Engineer: The target is a YheU family protein from unclassified Planctomycetota: MVRPSEEPPSGVHIPLDQLSDDALHAIVEEFVTRDGTEHTEGDRKVAQVLELLERGKAEVWFDEKTRTCNILKVE

The starting antibody Fv, with heavy (HC) and light (LC) chains each numbered sequentially, is: VH: EVQLLESGGGLVQPGGSLRLSCAASGFRFQYYAMSWVRQAPGKGLEWVSAIFSYEGETYYADSVKGRFTISRDNSKNTLYLQMNSLRAEDTAVYYCAKNHARRLYWGQGTLVTVSS VL: DIQMTQSPSSLSASVGDRVTITCRASQSISKYLNWYQQKPGKAPKLLIYAASKLESGVPSRFSGSGSGTDFTLTISSLQPEDFATYYCQQSYDLTRLTFGQGTKVEIK

Predicted complex (target, then binder):
Amino acid sequence: MVRPSEEPPSGVHIPLDQLSDDALHAIVEEFVTRDGTEHTEGDRKVAQVLELLERGKAEVWFDEKTRTCNILKVE
Amino acid sequence: EVQLLESGGGLVQPGGSLRLSCAASGFRFQYYAMSWVRQAPGKGLEWVSAIFSYEGETYYADSVKGRFTISRDNSKNTLYLQMNSLRAEDTAVYYCAKNHARRLYWGQGTLVTVSS
Amino acid sequence: DIQMTQSPSSLSASVGDRVTITCRASQSISKYLNWYQQKPGKAPKLLIYAASKLESGVPSRFSGSGSGTDFTLTISSLQPEDFATYYCQQSYDLTRLTFGQGTKVEIK
Repeated sequence: MVRPSEEPPSGVHIPLDQLSDDALHAIVEEFVTRDGTEHTEGDRKVAQVLELLERGKAEVWFDEKTRTCNILKVE
Repeated sequence: EVQLLESGGGLVQPGGSLRLSCAASGFRFQYYAMSWVRQAPGKGLEWVSAIFSYEGETYYADSVKGRFTISRDNSKNTLYLQMNSLRAEDTAVYYCAKNHARRLYWGQGTLVTVSS
Repeated sequence: DIQMTQSPSSLSASVGDRVTITCRASQSISKYLNWYQQKPGKAPKLLIYAASKLESGVPSRFSGSGSGTDFTLTISSLQPEDFATYYCQQSYDLTRLTFGQGTKVEIK
């Protein structure tokens, strides 16, 4: 557990400034849907996640193994 | 294409009030934080206020706190700045700005002149 | 508040000169620094973001560098249309944005 240089990377950080508005919204919408949020709450959750990303309190990470994007809290 | 159009500037006496508007188009307005930034004649840029998209949290520069109120109407894609108790030092061009990925994209500004 | 200090306040240079403007933050802001250009009577225009990334449509003679507290904007070969005032801006604390005081670039 103390030699992380031998482990494959668990993900790749995607800086917010490299995403178009449409790509960012698509990533967040897919994440919210995959997380099991119902449609009636989905728009509010999307708005919340987008604001966390804008404030730097969350980051988009690409998981190379599953080829999906995850949104991870920062702090 | 992002477009921001400020309006509502003009001449007002000290102690007066004025409401600025910023009409936004070309992006999903409801998902972005918005700012007001001002520039007094011959001076630098001064951030005034911001409003965030989720829950509408607001922030103000100390120089305007308690006198100015930022608000938004997402159904009209419009940002507002209510300015009360105006002072001569509030004389400036006021810019509307969109926050995106830690960057500002600016409107053309509207002039507010506070003078007797 | 994160204070931003630009240097110099003004400069005069000839067409073709290399121009360097510096910006210092009162605390580390990582790479979260933007550069804006403002021409007389116009709104500011974004040139550089994230310290070193060139905004679309900005000529390649503009470049930015730095991280932490010390940042630099460079114009490799000054052109007549580069007469303007330049502002740095920290984008680290989005609840209280701050700008440098500006650097006026005059063409001799």

Analyst: Every structure and binding outcome here comes from computation, not measurement.

Engineer: Does HC R102→N with LC K53→E tend to improve or spoil binding?

Analyst: It is predicted to spoil it. HC R102 makes a backbone hydrogen bond to target E54, and LC K53 forms a salt bridge with target D17. The variant has no reliable pose. Placing an acid beside D17 plausibly causes repulsion, though either substitution could be responsible.

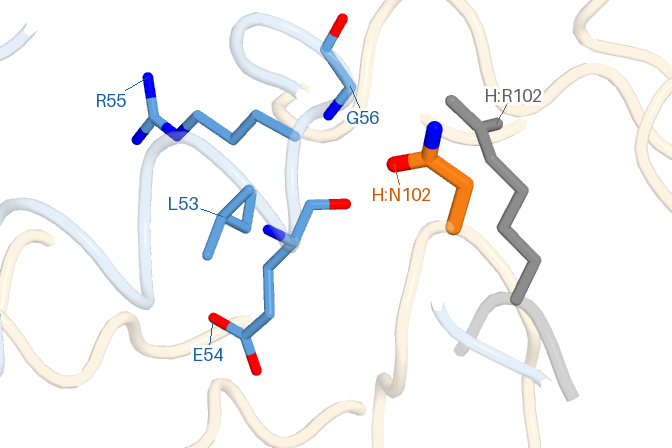
HC R102→N near target E54 and R55, with the old side chain gray, the new one orange and target residues blue. In every panel, a dashed line is a polar contact in that particular model; some don't hold up in repeat predictions, and the text doesn't count them.

Engineer: With HC F52→E, Y54→N and Y59→D, does the antibody hold on as well as before?

Analyst: No, it is expected to hold less well. HC F52 rests against target E51 and R55, HC Y54 lies along target R44, A47, Q48 and E51, and HC Y59 grazes R55. No convincing complex emerges, perhaps because smaller polar groups cannot replace aromatic rings covering a helix.

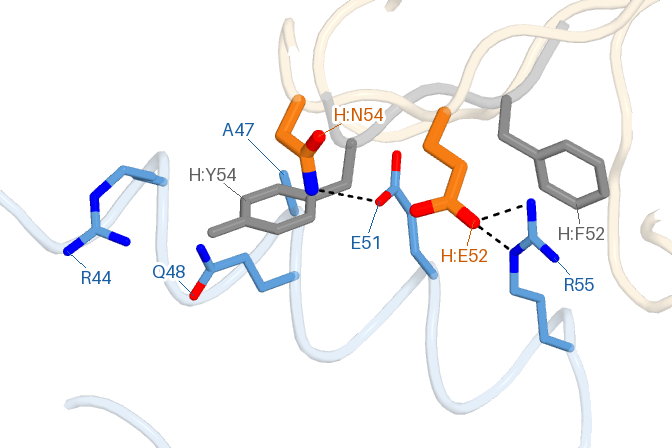
HC Y54→N and F52→E beside target R44, A47, Q48, E51 and R55.

Engineer: What's the outcome of HC Y31→L and N99→H with LC L94→F?

Analyst: A predicted reduction in binding. HC Y31 nestles against target H25, V46, A47 and L50, while LC L94 and, marginally, HC N99 touch target E54. The variant's placement is uncertain. Leucine may fill that largely hydrophobic patch less well than a ring, but this round doesn't isolate it.

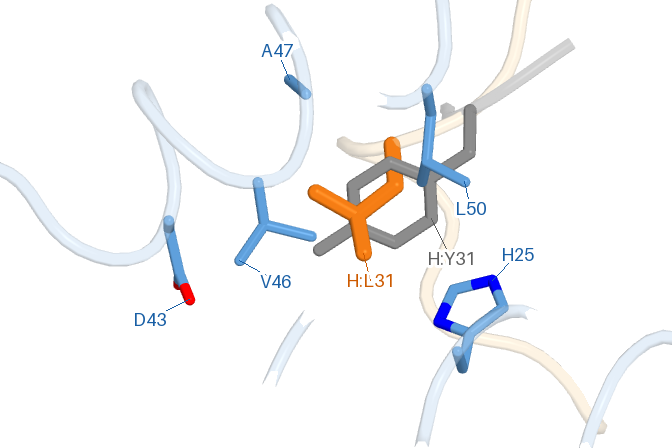
HC Y31→L among target H25, V46, A47 and L50.

Engineer: Does combining HC Y32→F, S53→A and Y59→D reduce binding?

Analyst: Yes, in the prediction. HC Y32 hydrogen-bonds to target D21, HC S53 does so to target E51, and HC Y59 skims target R55. All three lose their hydroxyls, but without a trustworthy new pose I can't say which change matters.

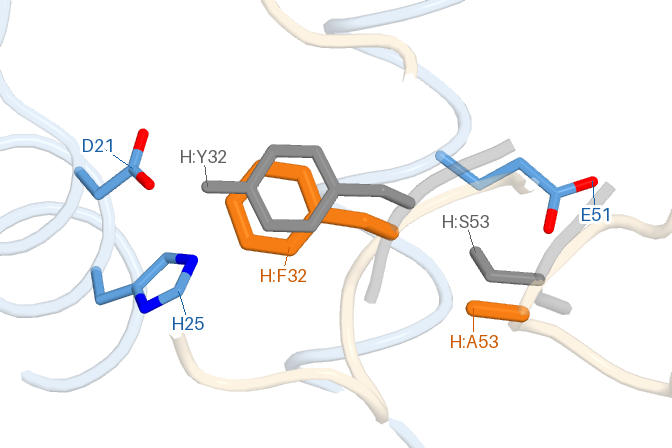
HC Y32→F and S53→A with target D21, H25 and E51.

Engineer: I only have budget for variants that improve binding. Does HC R28→S qualify?

Analyst: It doesn't; predicted binding goes down. The arginine forms salt bridges with target D21 and D22 and leans on target H25. The serine variant finds no dependable pose, probably because a short, neutral side chain cannot pair with those acids.

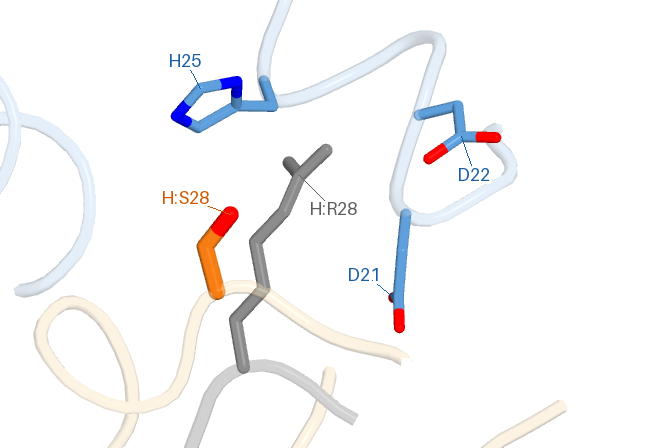
HC R28→S near target D21, D22 and H25.

Engineer: Does HC Y31→F with LC L94→I help or harm binding?

Analyst: It is predicted to help, so this becomes the template, the design that substitutions build on. HC F31 keeps the tyrosine's contacts and adds target D43, while LC I94 keeps target E54 and adds R55. Elsewhere, target D21 gains a salt bridge from HC K98 and a hydrogen bond from HC H100. Phenylalanine may suit the nonpolar target V46, A47 and L50, but the credit belongs to the pair.

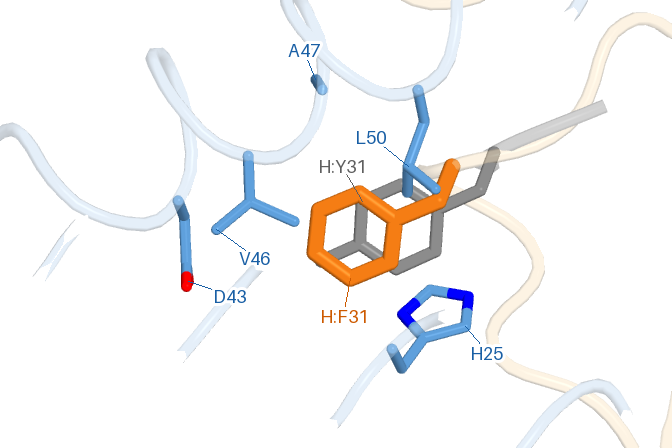
HC Y31→F among target H25, D43, V46, A47 and L50.

Engineer: Does the variant with HC G56→F and N99→T hold on as well as that template?

Analyst: Yes, about as well in the model, so the template stays. HC position 56 makes no lasting contact either way, and threonine, like asparagine, only brushes target E54.

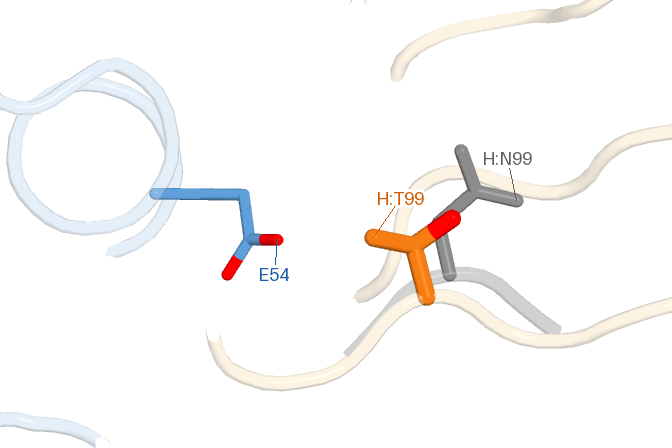
HC N99→T near target E54.

Engineer: What comes of HC Y32→F with S53→T?

Analyst: Weaker predicted binding. In the template, HC Y32 hydrogen-bonds to target D21 and H25, and HC S53 has a backbone hydrogen bond to target E51. The variant can't be placed reliably. A nonpolar ring beside D21 or a branched side chain near E51 might fit poorly.

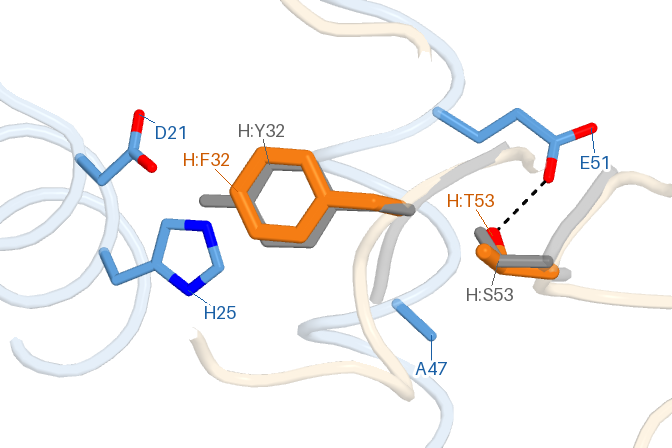
HC Y32→F and S53→T with target D21, H25, A47 and E51.

Engineer: Does HC Q30→E reduce binding?

Analyst: Yes, computed binding falls. The glutamine just reaches target D43, and the variant has no settled pose. Repulsion between the acids is possible in this template, though such a faint contact is thin evidence.

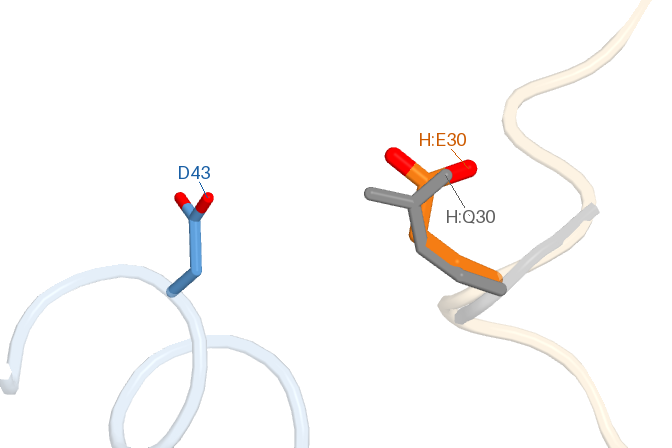
HC Q30→E near target D43.

Engineer: Does LC Y49→R earn a place in my budget?

Analyst: It doesn't; predicted binding is flat. This framework position sits against target D17 with either residue, and arginine adds a salt bridge. The cost of drawing charges out of water may offset that gain.

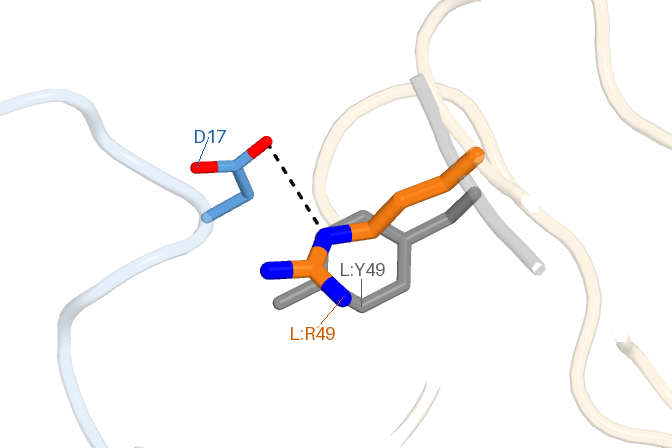
LC Y49→R beside target D17.

Engineer: Does HC S53→A alone improve or spoil binding?

Analyst: It seems to do neither in the model. The backbone hydrogen bond to target E51 fades to a slight touch, and HC A101 loses its packing against target L16. Serine therefore looks dispensable here, though the template keeps it.

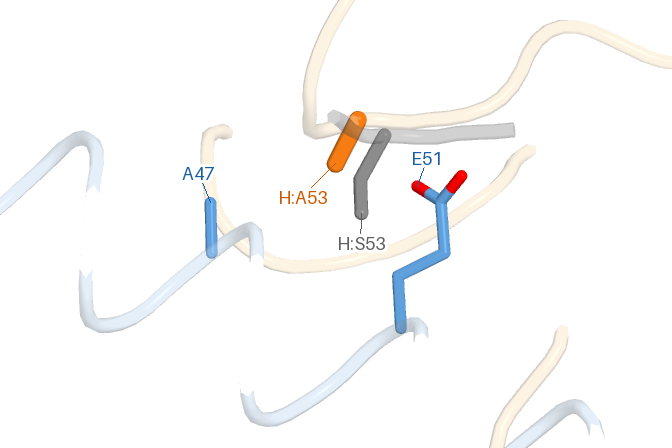
HC S53→A near target A47 and E51.

Engineer: With HC Q30→E, HC H100→R and LC Y49→R together, does it still hold on as well?

Analyst: Yes, and far better by prediction, so all three enter the template. HC H100 packs against and hydrogen-bonds to target D21; arginine instead forms a salt bridge with D21 and hydrogen-bonds to the backbone of target L16 and L19. LC R49 again pairs with target D17, while HC E30 makes no stable contact.

Alone, HC Q30→E is unfavorable and LC Y49→R is neutral, which points to HC R100, possibly in cooperation with them. Its long side chain ends in a positive group with several hydrogen-bond donors, suited to engaging an acid and backbone carbonyls at once.

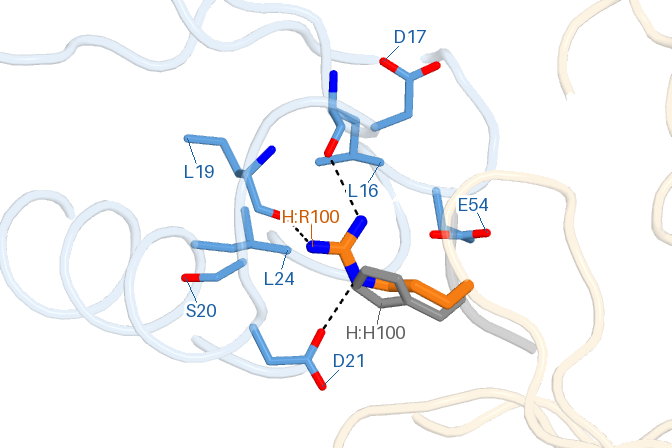
HC H100→R among target L16, D17, L19, S20 and D21.

Engineer: What's the outcome of HC Y32→F with F52→Y?

Analyst: A large reduction in predicted binding. HC F32 rests on target D21 without the hydrogen bonds to D21 and H25. HC Y52 covers target E51 and R55 as phenylalanine does, and HC R102 loses its backbone hydrogen bond to target E54. Phenylalanine at HC 32 again accompanies a loss, but never alone, so the cause stays open.

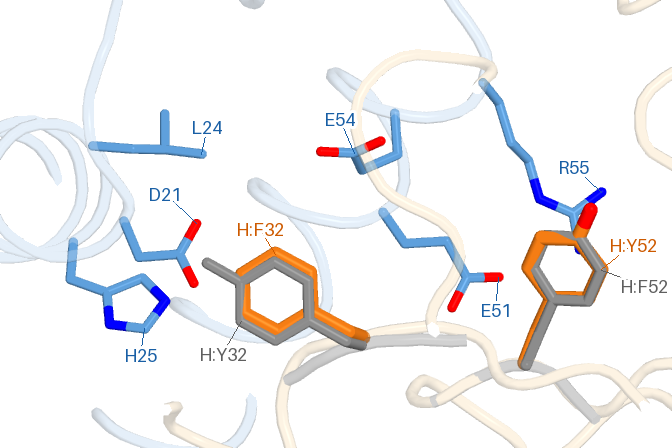
HC Y32→F and F52→Y with target D21, H25, E51, E54 and R55.

Engineer: Does HC Y32→T with Y54→F reduce binding?

Analyst: No, modelled binding holds, and the template is unchanged. HC F54 gives up a hydrogen bond to target R44 but keeps the helix packing and the backbone bond to target E51, suggesting the ring matters most. HC T32 has no persistent contact, so the tyrosine's bonds to target D21 and H25 appear nonessential in this combination.

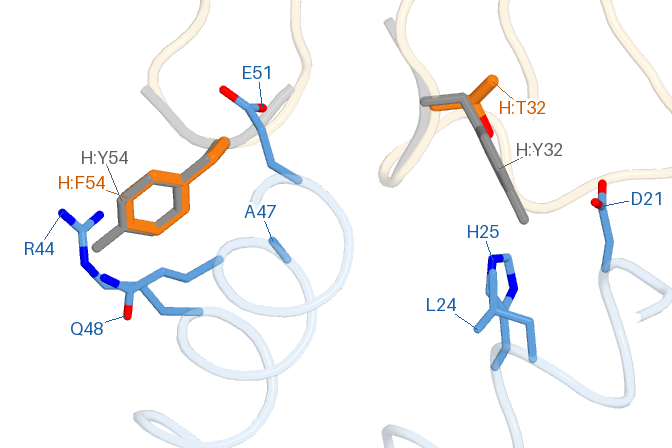
HC Y54→F and Y32→T with target D21, H25, R44, A47, Q48 and E51.

Engineer: If I pay only for improvements, does HC G56→F alone qualify?

Analyst: It doesn't; expected binding is level. Neither residue engages the target steadily. LC R49 picks up a hydrogen bond to the backbone of target D17, with no evident benefit.

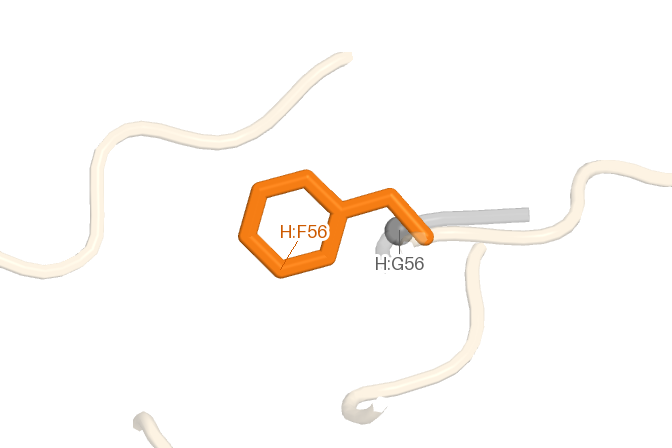
HC G56→F, with no target residue close enough to draw.

Engineer: Do HC E57→G, HC R100→Y and LC R49→L together improve or spoil binding?

Analyst: They are predicted to spoil it badly, leaving no credible pose. In the template, HC E57 pairs with target R55 despite lying near target E51, HC R100 grips target D21 and the nearby backbone, and LC R49 pairs with target D17. Removing these charges together probably explains the drop, though their shares are unknown.

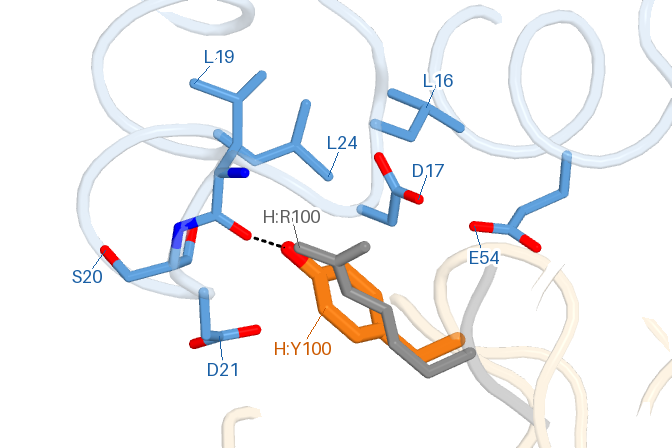
HC R100→Y among target L16, D17, L19, S20 and D21.

Engineer: Does the LC E55→Q variant hold on as well as before?

Analyst: Yes, and better in the prediction, so it becomes the template. Neither residue keeps contact with the target, and HC R102 loses its backbone hydrogen bond to target E54, so the contacts don't explain the gain. Removing a negative charge might ease longer-range repulsion from this acidic target.

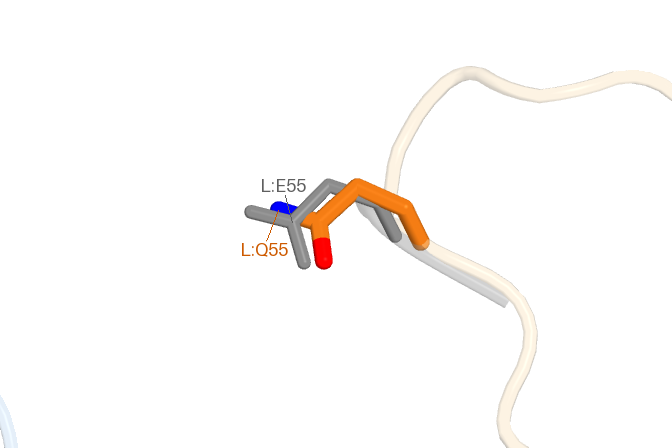
LC E55→Q, with no target residue near enough to show.

Engineer: Which design is best overall?

Analyst: The one carrying HC Q30→E, Y31→F and H100→R with LC Y49→R, E55→Q and L94→I. Its predicted binding is far better than the start's, with moderate confidence in the interface: VH: EVQLLESGGGLVQPGGSLRLSCAASGFRFEFYAMSWVRQAPGKGLEWVSAIFSYEGETYYADSVKGRFTISRDNSKNTLYLQMNSLRAEDTAVYYCAKNRARRLYWGQGTLVTVSS VL: DIQMTQSPSSLSASVGDRVTITCRASQSISKYLNWYQQKPGKAPKLLIRAASKLQSGVPSRFSGSGSGTDFTLTISSLQPEDFATYYCQQSYDITRLTFGQGTKVEIK

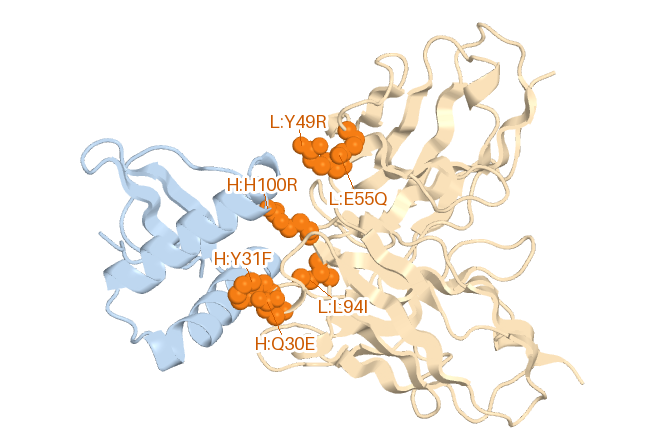
The final complex, with the target pale blue, the binder pale orange and side chains that differ from the start as orange spheres.

Engineer: So what does this target want from a binder?

Analyst: The predictions favor positive side chains facing its acids. HC R100 and K98 pair with target D21, with R100 also reaching the backbone of target L16, L19 and S20. LC R49 and K53 meet target D17, and HC R28 now pairs with target E29.

They also favor aromatic rings on the helices: HC F31 against target H25, V46, A47 and L50, and HC F52 and Y54 along the face from target R44 to R55. LC I94 adds nonpolar packing at R55, and HC E57 supplies an opposite charge.

They argue against trading HC R28 for serine and, from combined substitutions only, against stripping the other salt bridges, replacing those rings with smaller groups or putting phenylalanine at HC 32. Be cautious about adding acids near the target's own.